# Reshaping a nanobody's interface with a DUF4365 protein

The target is a DUF4365 domain-containing protein from Actinomycetes, possibly shown as just one domain: MRVLLYDAHIMQQKPTSSPTGQQKEWFSRTFLVGVAAAAGYPVEIRLNDVNGVDATVHDGGIQTDWQLKGTSAPEFSEDGETLYFDLDVRTYNLFIGDRNASAFLGVVLMPPDPRHWTATSRRSLNLRHGGYWQKITGMPATTNTSSIRIHLPMNQRLSPDEIRAIMTDERKRICA

The starting binder is a nanobody (VHH): EVQLVESGGGLVQAGGSLRLSCVASGIDISDDFMAWYRQPPGNERDWVATILYSSTEYADSVKGRFTVSRDNAKNTLYLQMNSLEPEDTATYYCWDFDDFIWGQGTLVTVSS

The predicted pose of the binder on its target:
């Protein structure tokens, strides 16, 4: 498993108080893997995808493609009900187009210090704090040259029920 | 009932100081990832500061002027705001990342 070998080498290094972008990326992926597994779906991690796909969630022959991002300083809409994230235009353009698998953005909120990303007790392992999603495929084209602000409703949580609904909708789209 | 209630806002002249409080009830925020946000009139909620245990971070625009802290015995989060500028005029909200709760907000107006 190429992902495990690369991650094993990285995981031998002690985390710092100022996490690298790679460290944030791997932590963010755990949220999708956890909720997808709890929903009964295996997840394929993509180590070197030039098309911006970090992971693919599988339900037999039905797939959804995901980019996962982490932030410790999120921005919110005026009413506080929408999370904002600035996605690079290259990934956006690849995600909005005609695709076999619909493409999604997941954004995970985390503390700035990786020593606080997990809380471990005798009874549980908590990952801090939560993830949100937005479907990018089907969004309109943009004239932006660098980044585009994606709106992620706070009621679109990365959860097993939400992943199940997403995969059900994708099956309906493909089999219709 | 779970809620966060901000207080301490008001009218202050440029160069002045204010201390905001956010009192939590119905939940214990001692181990929670907490933040202050501010919303200038008609705008989005902008991040100001975060705190988790003793770890703090600040937006560049407030670094060196604002200090976030907490008093776990009082279940209260604070924002000490010094050297206030008219651009600091906003409604200030506390946010709890663990419980996904906003406070009601407290208005700070900085006159020139």
């Amino acid at each position: 498993m190429r992902v495990l070998l690369y991650d094993a080498h990285i995981m031998q290094q002690k985390p710092t108080s100022s996490p690298t972008g790679q460290q944030k990326e791997w932590f963010s992926r755990t949220f999708l893997v956890g909720v997808a597994a709890a929903a009964g779906y295996p997840v394929e991690i993509r180590l070197n995808d030039v098309n911006g796909v970090d992971a693919t969630v599988h339900d037999g022959g039905i797939q959804t493609d995901w980019q996962l991002k982490g932030t410790s300083a999120p921005e919110f809409s005026e009413d506080g009900e929408t999370l904002y994230f600035d996605l690079d235009v290259r990934t956006y353009n690849l995600f909005i187009g005609d695709r076999n698998a619909s493409a999604f953005l997941g954004v995970v909120l985390m503390p700035p210090d990786p020593r606080h990303w997990t809380a471990t007790s005798r009874r549980s392992l908590n990952l801090r704090h939560g993830g949100y999603w937005q479907k990018i495929t089907g969004m309109p084209a943009t004239t932006n040259t660098s980044s585009i602000r994606i709106h992620l409703p706070m009621n679109q949580r990365l959860s097993p029920d939400e992943i199940r609904a997403i995969m059900t909708d994708e099956r309906k789209r493909i089999c219709a | 009932e779970v809620q966060l209630v901000e207080s301490g806002g008001g009218l202050v002249q440029a160069g002045g100081s204010l201390r905001l409080s956010c009192v939590a009830s119905g939940i214990d925020i001692s181990d929670d990832f907490m933040a202050w946000y501010r919303q200038p009139p008609g705008n989005e909620r902008d991040w100001v500061a975060t705190i988790l245990y003793s770890s703090t971070e600040y937006a560049d625009s407030v670094k060196g002027r604002f200090t976030v802290s907490r008093d776990n015995a009082k279940n209260t989060l604070y924002l000490q705001m010094n050297s206030l500028e008219p651009e600091d005029t906003a409604t200030y909200y506390c946010w709890d990342f663990d419980d996904f709760i906003w406070g009601q907000g407290t208005l700070v107006t900085v006159s020139s």

The site centres on two stretches of the target, a loop from Ser72 to Gly80 and a proline-rich run from Leu109 to His116, with Arg128, His129, Tyr132 and Met154 close by. The nanobody lies against the first stretch mainly through its framework, while its CDR loops cover the rest. Residues are numbered sequentially along each chain, not by an antibody scheme.

All the structures and outcomes here are computed predictions, and none has been measured in the lab. Each mutant is built on the best design so far, the current lead, and compared with it.

## CDR3 and CDR1

The first mutant changes phenylalanine 100 to valine. In the starting design, this CDR3 ring rests against the target's Tyr132 and Met154.

The mutant outperforms the start in silico and becomes the current lead. Val100 only grazes those two residues, so added contact cannot explain the gain. The ring may be a little bulky for this spot.

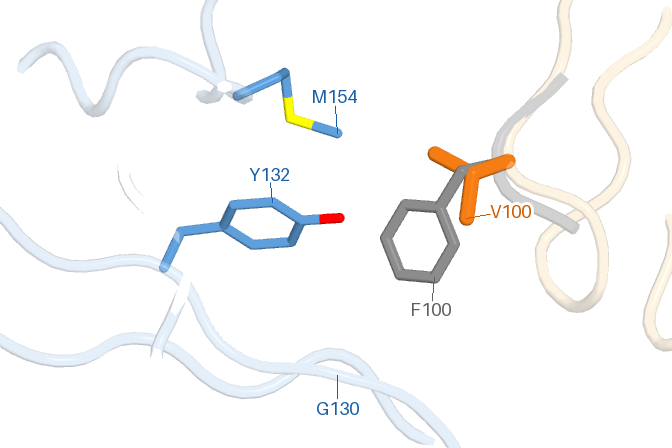
Phenylalanine 100 to valine beside target Tyr132 and Met154, with the old side chain in gray, the new one in orange and target residues in blue. Throughout, dashed lines are the polar contacts of just the one model drawn; the discussion ignores those that don't recur across predictions.

Next comes phenylalanine 33 to tryptophan, in CDR1. Phe33 touches the target's Met110, Pro111, Pro112 and His129.

This substitution is expected to help, and it is carried forward. Trp33 keeps all those partners and also reaches target Ser72 and Leu109, although a few contacts elsewhere lapse, including the one between binder Phe97 and target His129. Proline rings stack well on aromatic faces, and the broader indole probably covers this patch more completely.

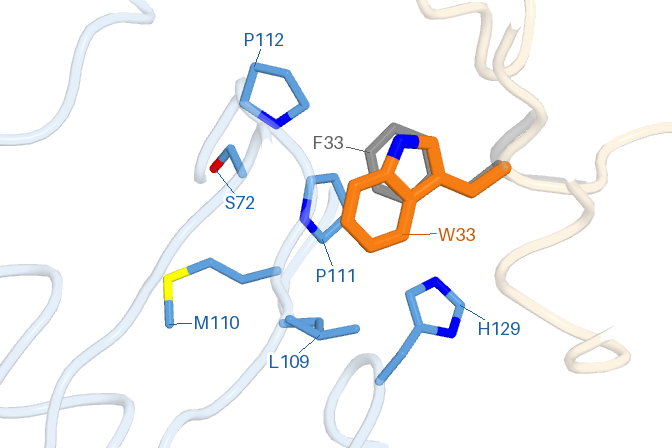
Phenylalanine 33 to tryptophan among target Ser72, Leu109, Met110, Pro111, Pro112 and His129.

Back in CDR3, phenylalanine 97 goes to methionine. The ring sits against the target's Pro74 and Leu109.

In silico, the mutant underperforms by a wide margin. Met97 still meets Leu109 but loses Pro74. Being hydrophobic is apparently not enough here: a flat, rigid ring can bridge the two target stretches in a way that a flexible chain may not.

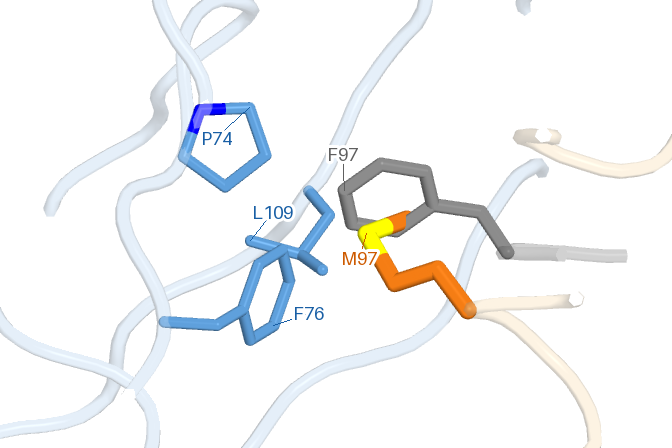
Phenylalanine 97 to methionine near target Pro74, Phe76 and Leu109.

## CDR2 and the target's proline pair

Two substitutions now arrive together, leucine 52 to glutamate and glutamate 57 to tyrosine. Leu52 lies against the target's Pro111 and His116, and Glu57 against Pro112.

The pair outperforms the current lead in silico, and both are kept. Glu52 retains the leucine's contacts while adding a hydrogen bond to His116 and a salt bridge with target Arg128. Tyr57 rests on Pro112. Either change could be responsible, and this mutant alone cannot separate them.

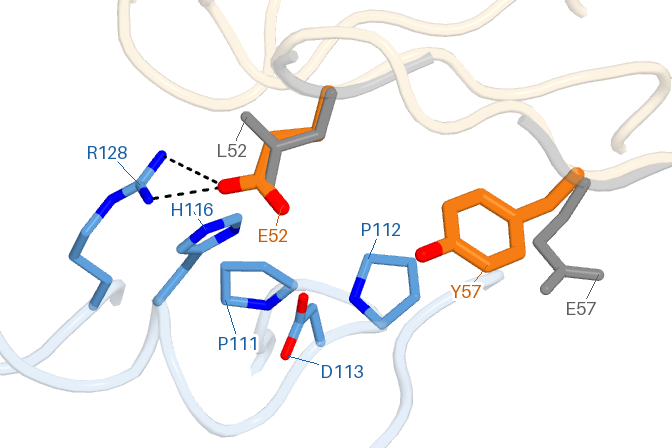
Leucine 52 to glutamate and glutamate 57 to tyrosine near target Pro111, Pro112, His116 and Arg128, with the old binder laid onto the new pose.

Changing glutamate 52 to leucine undoes one half of that pair. The glutamate touches target Pro111 and makes its polar links to His116 and Arg128.

The reversal is expected to hurt badly. Leu52 still touches Pro111 and His116, but both polar links vanish, and other contacts slip, including binder Trp33 on target Pro112. The likely lesson is that this position needs a side chain that can pair with the target's polar groups as well as fill space.

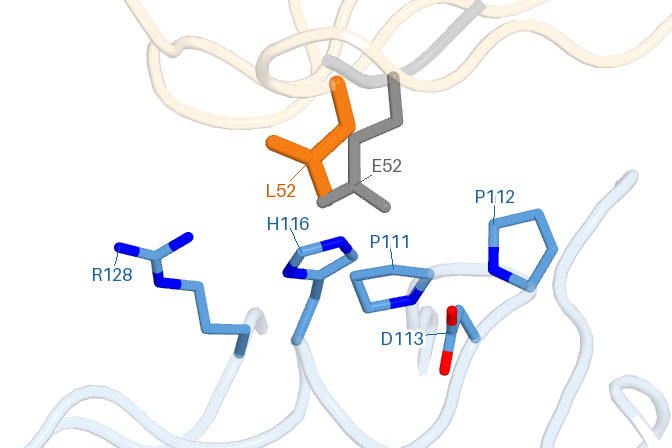
Glutamate 52 to leucine near target Pro111, Pro112, His116 and Arg128.

The other half is undone by tyrosine 57 to glutamate, which replaces the ring lying on target Pro112.

This mutant underperforms in silico, though less severely, so both residues contribute to the current lead. Glu57 also touches Pro112, which suggests that the kind of contact matters. An aromatic face probably suits proline better, and a carboxylate may be unwelcome near the target's Asp113.

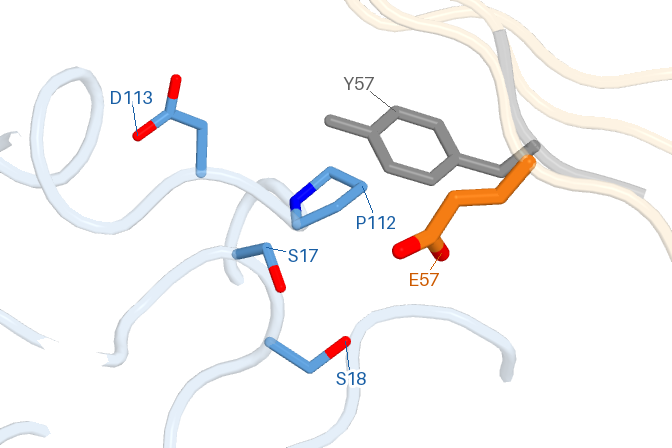
Tyrosine 57 to glutamate near target Pro112 and Asp113.

## CDR3 beside Met154

At the base of CDR3, tryptophan 95 becomes arginine. In the current lead, the indole touches the target's Phe76 and Met154.

The computed result is a steep drop. Arg95 keeps Phe76 but loses Met154, and the surrounding contacts rearrange: binder Asp98, for instance, gives up a salt bridge with target Arg128 and a hydrogen bond to His129. A charged, flexible side chain is probably a poor filler between two hydrophobic residues.

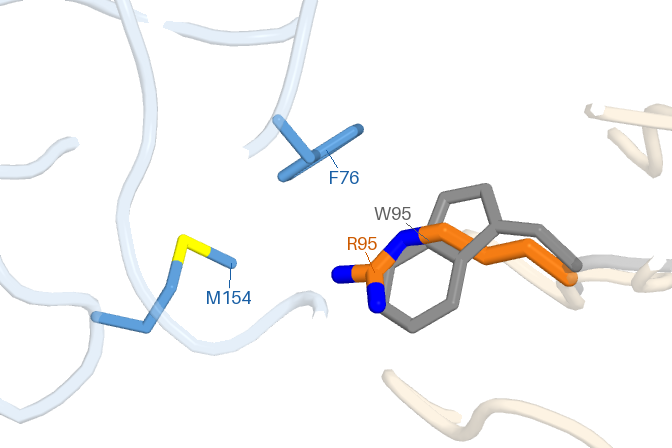
Tryptophan 95 to arginine beside target Phe76 and Met154.

The next substitution is valine 100 to leucine. In the current lead, Val100 has no consistent contact with the target.

Leucine outperforms valine in silico, and this mutant becomes the current lead. Leu100 just brushes the target's Tyr132 and Arg157, too little to account clearly for the gain. With both valine and leucine preferred along the way from phenylalanine, a medium aliphatic side chain may offer some reach without a ring's bulk.

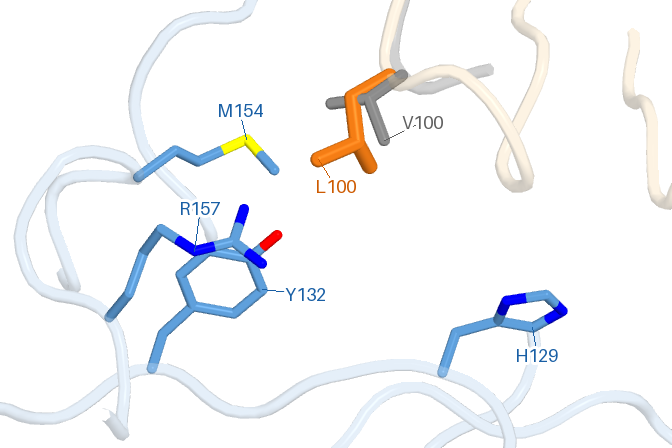
Valine 100 to leucine near target His129, Tyr132, Met154 and Arg157.

## Positions 53, 57 and 100

In CDR2, tyrosine 57 changes to aspartate, again replacing the ring on target Pro112.

The substitution is expected to hurt. Asp57 has no lasting contact with the target, presumably because it is too short to lie across the proline. As with glutamate, a negative charge near target Asp113 may add to the cost.

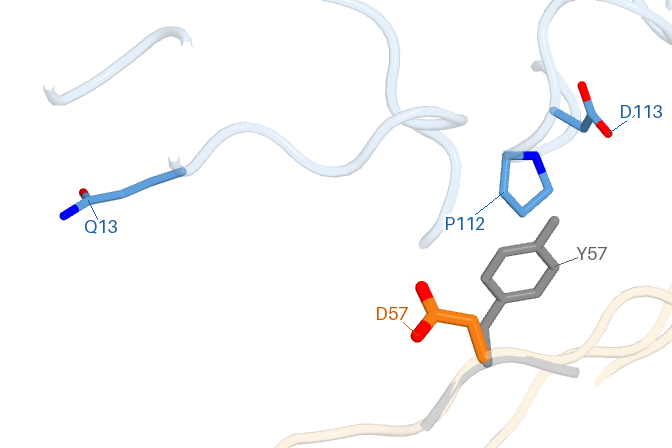
Tyrosine 57 to aspartate near target Gln13, Pro112 and Asp113.

One mutant combines tyrosine 53 to phenylalanine with leucine 100 to phenylalanine. Tyr53 leans on the target's His116, while Leu100 lightly touches Tyr132 and Arg157.

It falls far behind the current lead in silico. Phe53 stays on His116, Phe100 settles against Tyr132 and Met154, and binder Trp47 loses a backbone hydrogen bond to target Glu75. The result agrees with the earlier gain from removing Phe100, but the missing hydroxyl at position 53 could share the blame.

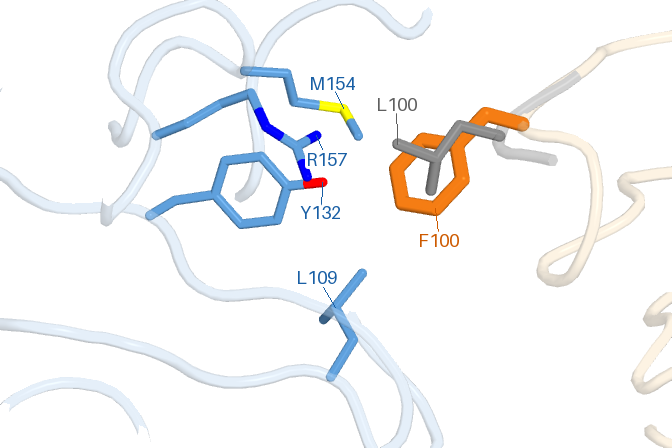
Leucine 100 to phenylalanine, one of this mutant's two substitutions, near target Leu109, Tyr132, Met154 and Arg157.

Another pairs tyrosine 57 to arginine with leucine 100 to tyrosine. The outgoing tyrosine covers target Pro112, and the leucine skims Tyr132 and Arg157.

Together they are expected to hurt severely. The prediction cannot place this nanobody on the target with confidence, so there are no new contacts to read. Losing the ring at 57 and adding one at 100 are both plausible causes.

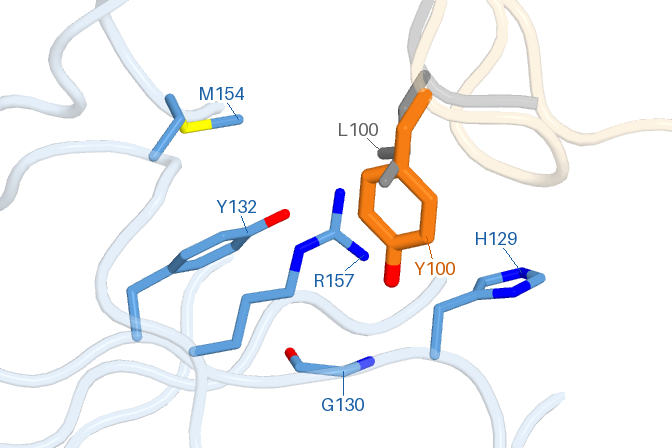
Leucine 100 to tyrosine, one of two substitutions, near target His129, Tyr132, Met154 and Arg157.

## Around His129 and the edge of the site

In CDR1, tryptophan 33 goes to leucine. The indole spans the target's Ser72, His129 and the run from Leu109 to Pro112.

This single substitution underperforms drastically in silico, and no reliable binding arrangement emerges. Leucine is much smaller and has no flat face, so it probably leaves too much of the patch uncovered to hold the nanobody in place.

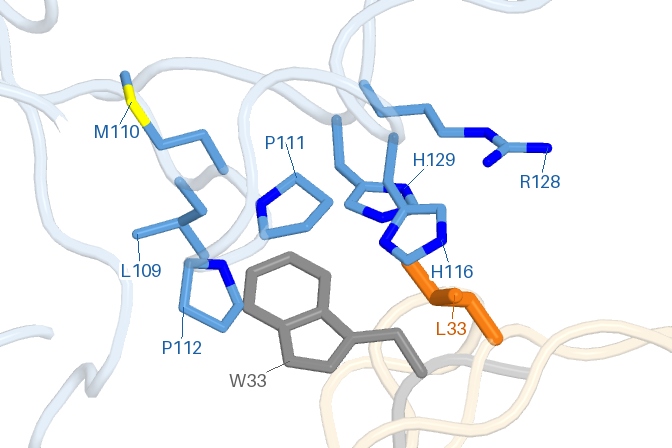
Tryptophan 33 to leucine near target Leu109, Met110, Pro111, Pro112 and His129.

The following mutant carries tyrosine 57 to histidine and aspartate 98 to tyrosine. Tyr57 touches the target's Pro112, and Asp98 its His129.

The combination is expected to hurt considerably. Both new side chains keep the same partners, and binder Thr50 even gains contact with Pro112, so the contacts do not explain the loss. The smaller, more polar ring at 57 or the extra bulk at 98 could be at fault.

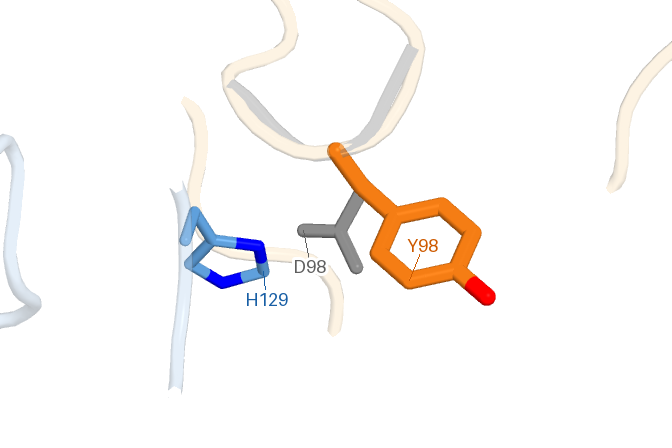
Aspartate 98 to tyrosine, one of two substitutions, beside target His129.

Threonine 56 to alanine comes together with leucine 100 to valine. Thr56 makes no regular contact with the target, and Leu100 has only its light touch on Tyr132 and Arg157.

The current lead outperforms this mutant in silico. Neither new residue engages the target consistently, though binder Tyr37 picks up contact with target Pro74. Valine has already fared worse than leucine at 100, which may be explanation enough; the alanine's own effect is unknown.

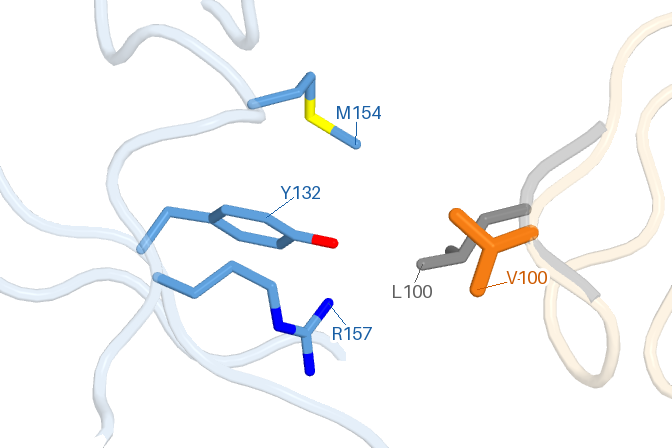
Leucine 100 to valine, one of two substitutions, near target Tyr132, Met154 and Arg157.

Tryptophan 33 to phenylalanine restores the starting residue where the indole covers target Ser72, Leu109 to Pro112, and His129.

The mutant underperforms in silico, though less than the leucine version. Phe33 reaches only Pro111 and His129. Binder Phe97 regains target His129, while Trp47 loses its backbone hydrogen bond to Glu75. The order of tryptophan, then phenylalanine, then leucine suggests that aromatic surface area is what counts here.

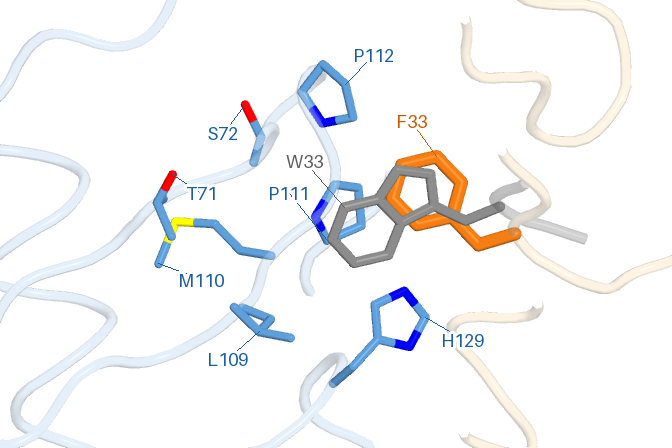
Tryptophan 33 to phenylalanine among target Ser72, Leu109, Met110, Pro111, Pro112 and His129.

In CDR3, aspartate 98 changes to valine. The aspartate sits against the target's His129.

The mutant comes out about level in silico, and the current lead keeps Asp98. Val98 touches His129 too, so the negative charge appears dispensable, at least when the replacement is similar in size.

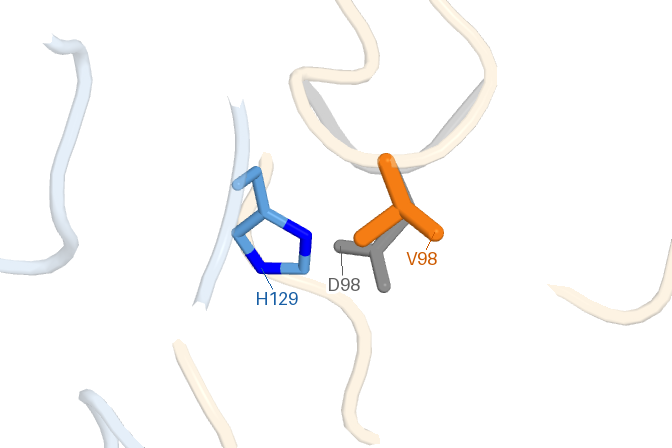
Aspartate 98 to valine beside target His129.

## The His116 side and its CDR3 companions

Tyrosine 53 to asparagine is joined by leucine 100 to tryptophan. Tyr53 rests on the target's His116, and Leu100 grazes Tyr132 and Arg157.

This pair underperforms heavily in silico. Asn53 still touches His116 and Trp100 presses on Tyr132 and Met154, but binder Trp95 loses target Phe76 and Trp47 loses its hydrogen bond to Glu75. A large ring at 100 may nudge the nanobody off the target's loop, although the change at 53 cannot be ruled out.

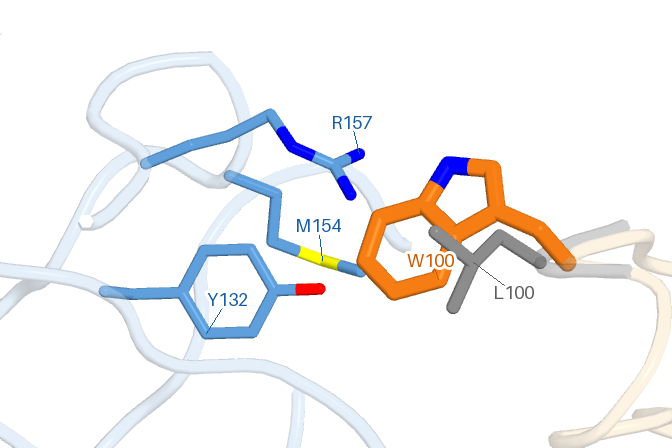
Leucine 100 to tryptophan, one of two substitutions, near target Tyr132, Met154 and Arg157.

Glutamate 52 to threonine is paired with aspartate 98 to serine. In the current lead, Glu52 touches target Pro111 and hydrogen-bonds to His116, while Asp98 contacts His129.

These substitutions are expected to hurt greatly, and the modelled complex has no dependable pose. Because position 98 tolerates valine and position 52 does poorly with leucine, losing the glutamate is the likelier cause. Threonine may be too short to reach His116, but neither change is tested alone.

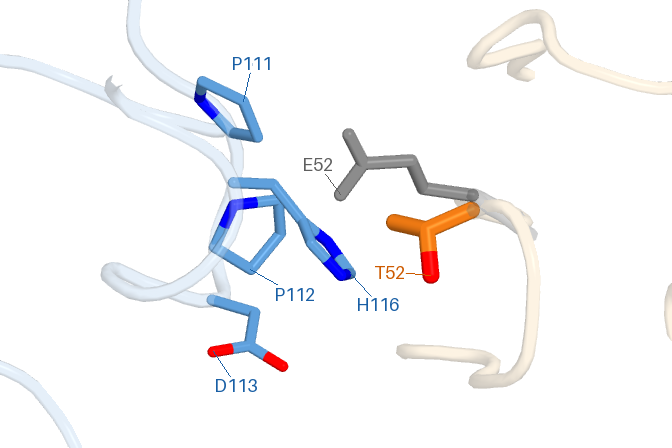
Glutamate 52 to threonine near target Pro111, Pro112, Asp113 and His116, with this two-substitution mutant laid onto the earlier design's pose.

## What this target wants from a binder

The best design overall carries phenylalanine 33 to tryptophan, leucine 52 to glutamate, glutamate 57 to tyrosine and phenylalanine 100 to leucine. It far outperforms the start in silico, and its interface is predicted with confidence.

Its sequence is: EVQLVESGGGLVQAGGSLRLSCVASGIDISDDWMAWYRQPPGNERDWVATIEYSSTYYADSVKGRFTVSRDNAKNTLYLQMNSLEPEDTATYYCWDFDDLIWGQGTLVTVSS

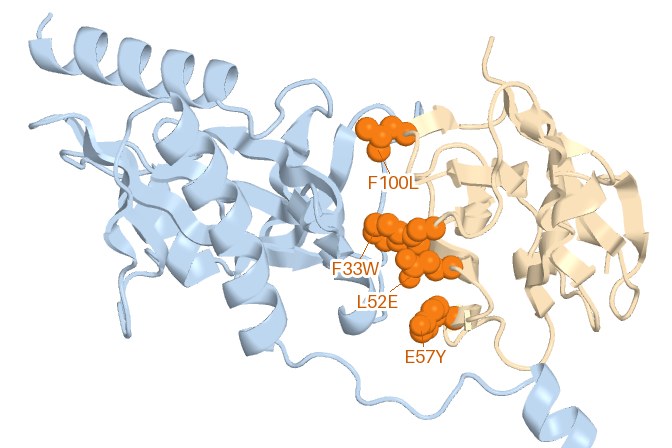
The final complex, with the target in pale blue, the binder in pale orange and the side chains that differ from the start as orange spheres.

The predictions favor aromatic faces on the target's prolines: binder Trp33 across Leu109 to Pro112, Tyr57 on Pro112, and Phe97 between Pro74 and Leu109. They also favor Trp95 against target Phe76 and Met154. Position 52 does best with glutamate, whose hydrogen bond to target His116 persists in the final model even though the salt bridge with Arg128 does not. Position 100 prefers a medium aliphatic side chain, leucine above valine, and position 98 accepts aspartate or valine.

The binder's framework supplies the rest, with Tyr37, Arg45, Trp47 and Trp102 hydrogen-bonding along the target's loop from Pro74 to Gly80, and Glu44 forming a salt bridge with target Arg149. These positions are never varied, and Tyr53 changes only alongside other substitutions, so their individual importance is unknown.

The predictions argue against smaller residues at 33, methionine at 97, arginine at 95, leucine at 52, acids at 57 and probably aromatic rings at 100, where more contact with the target does not translate into better predicted binding.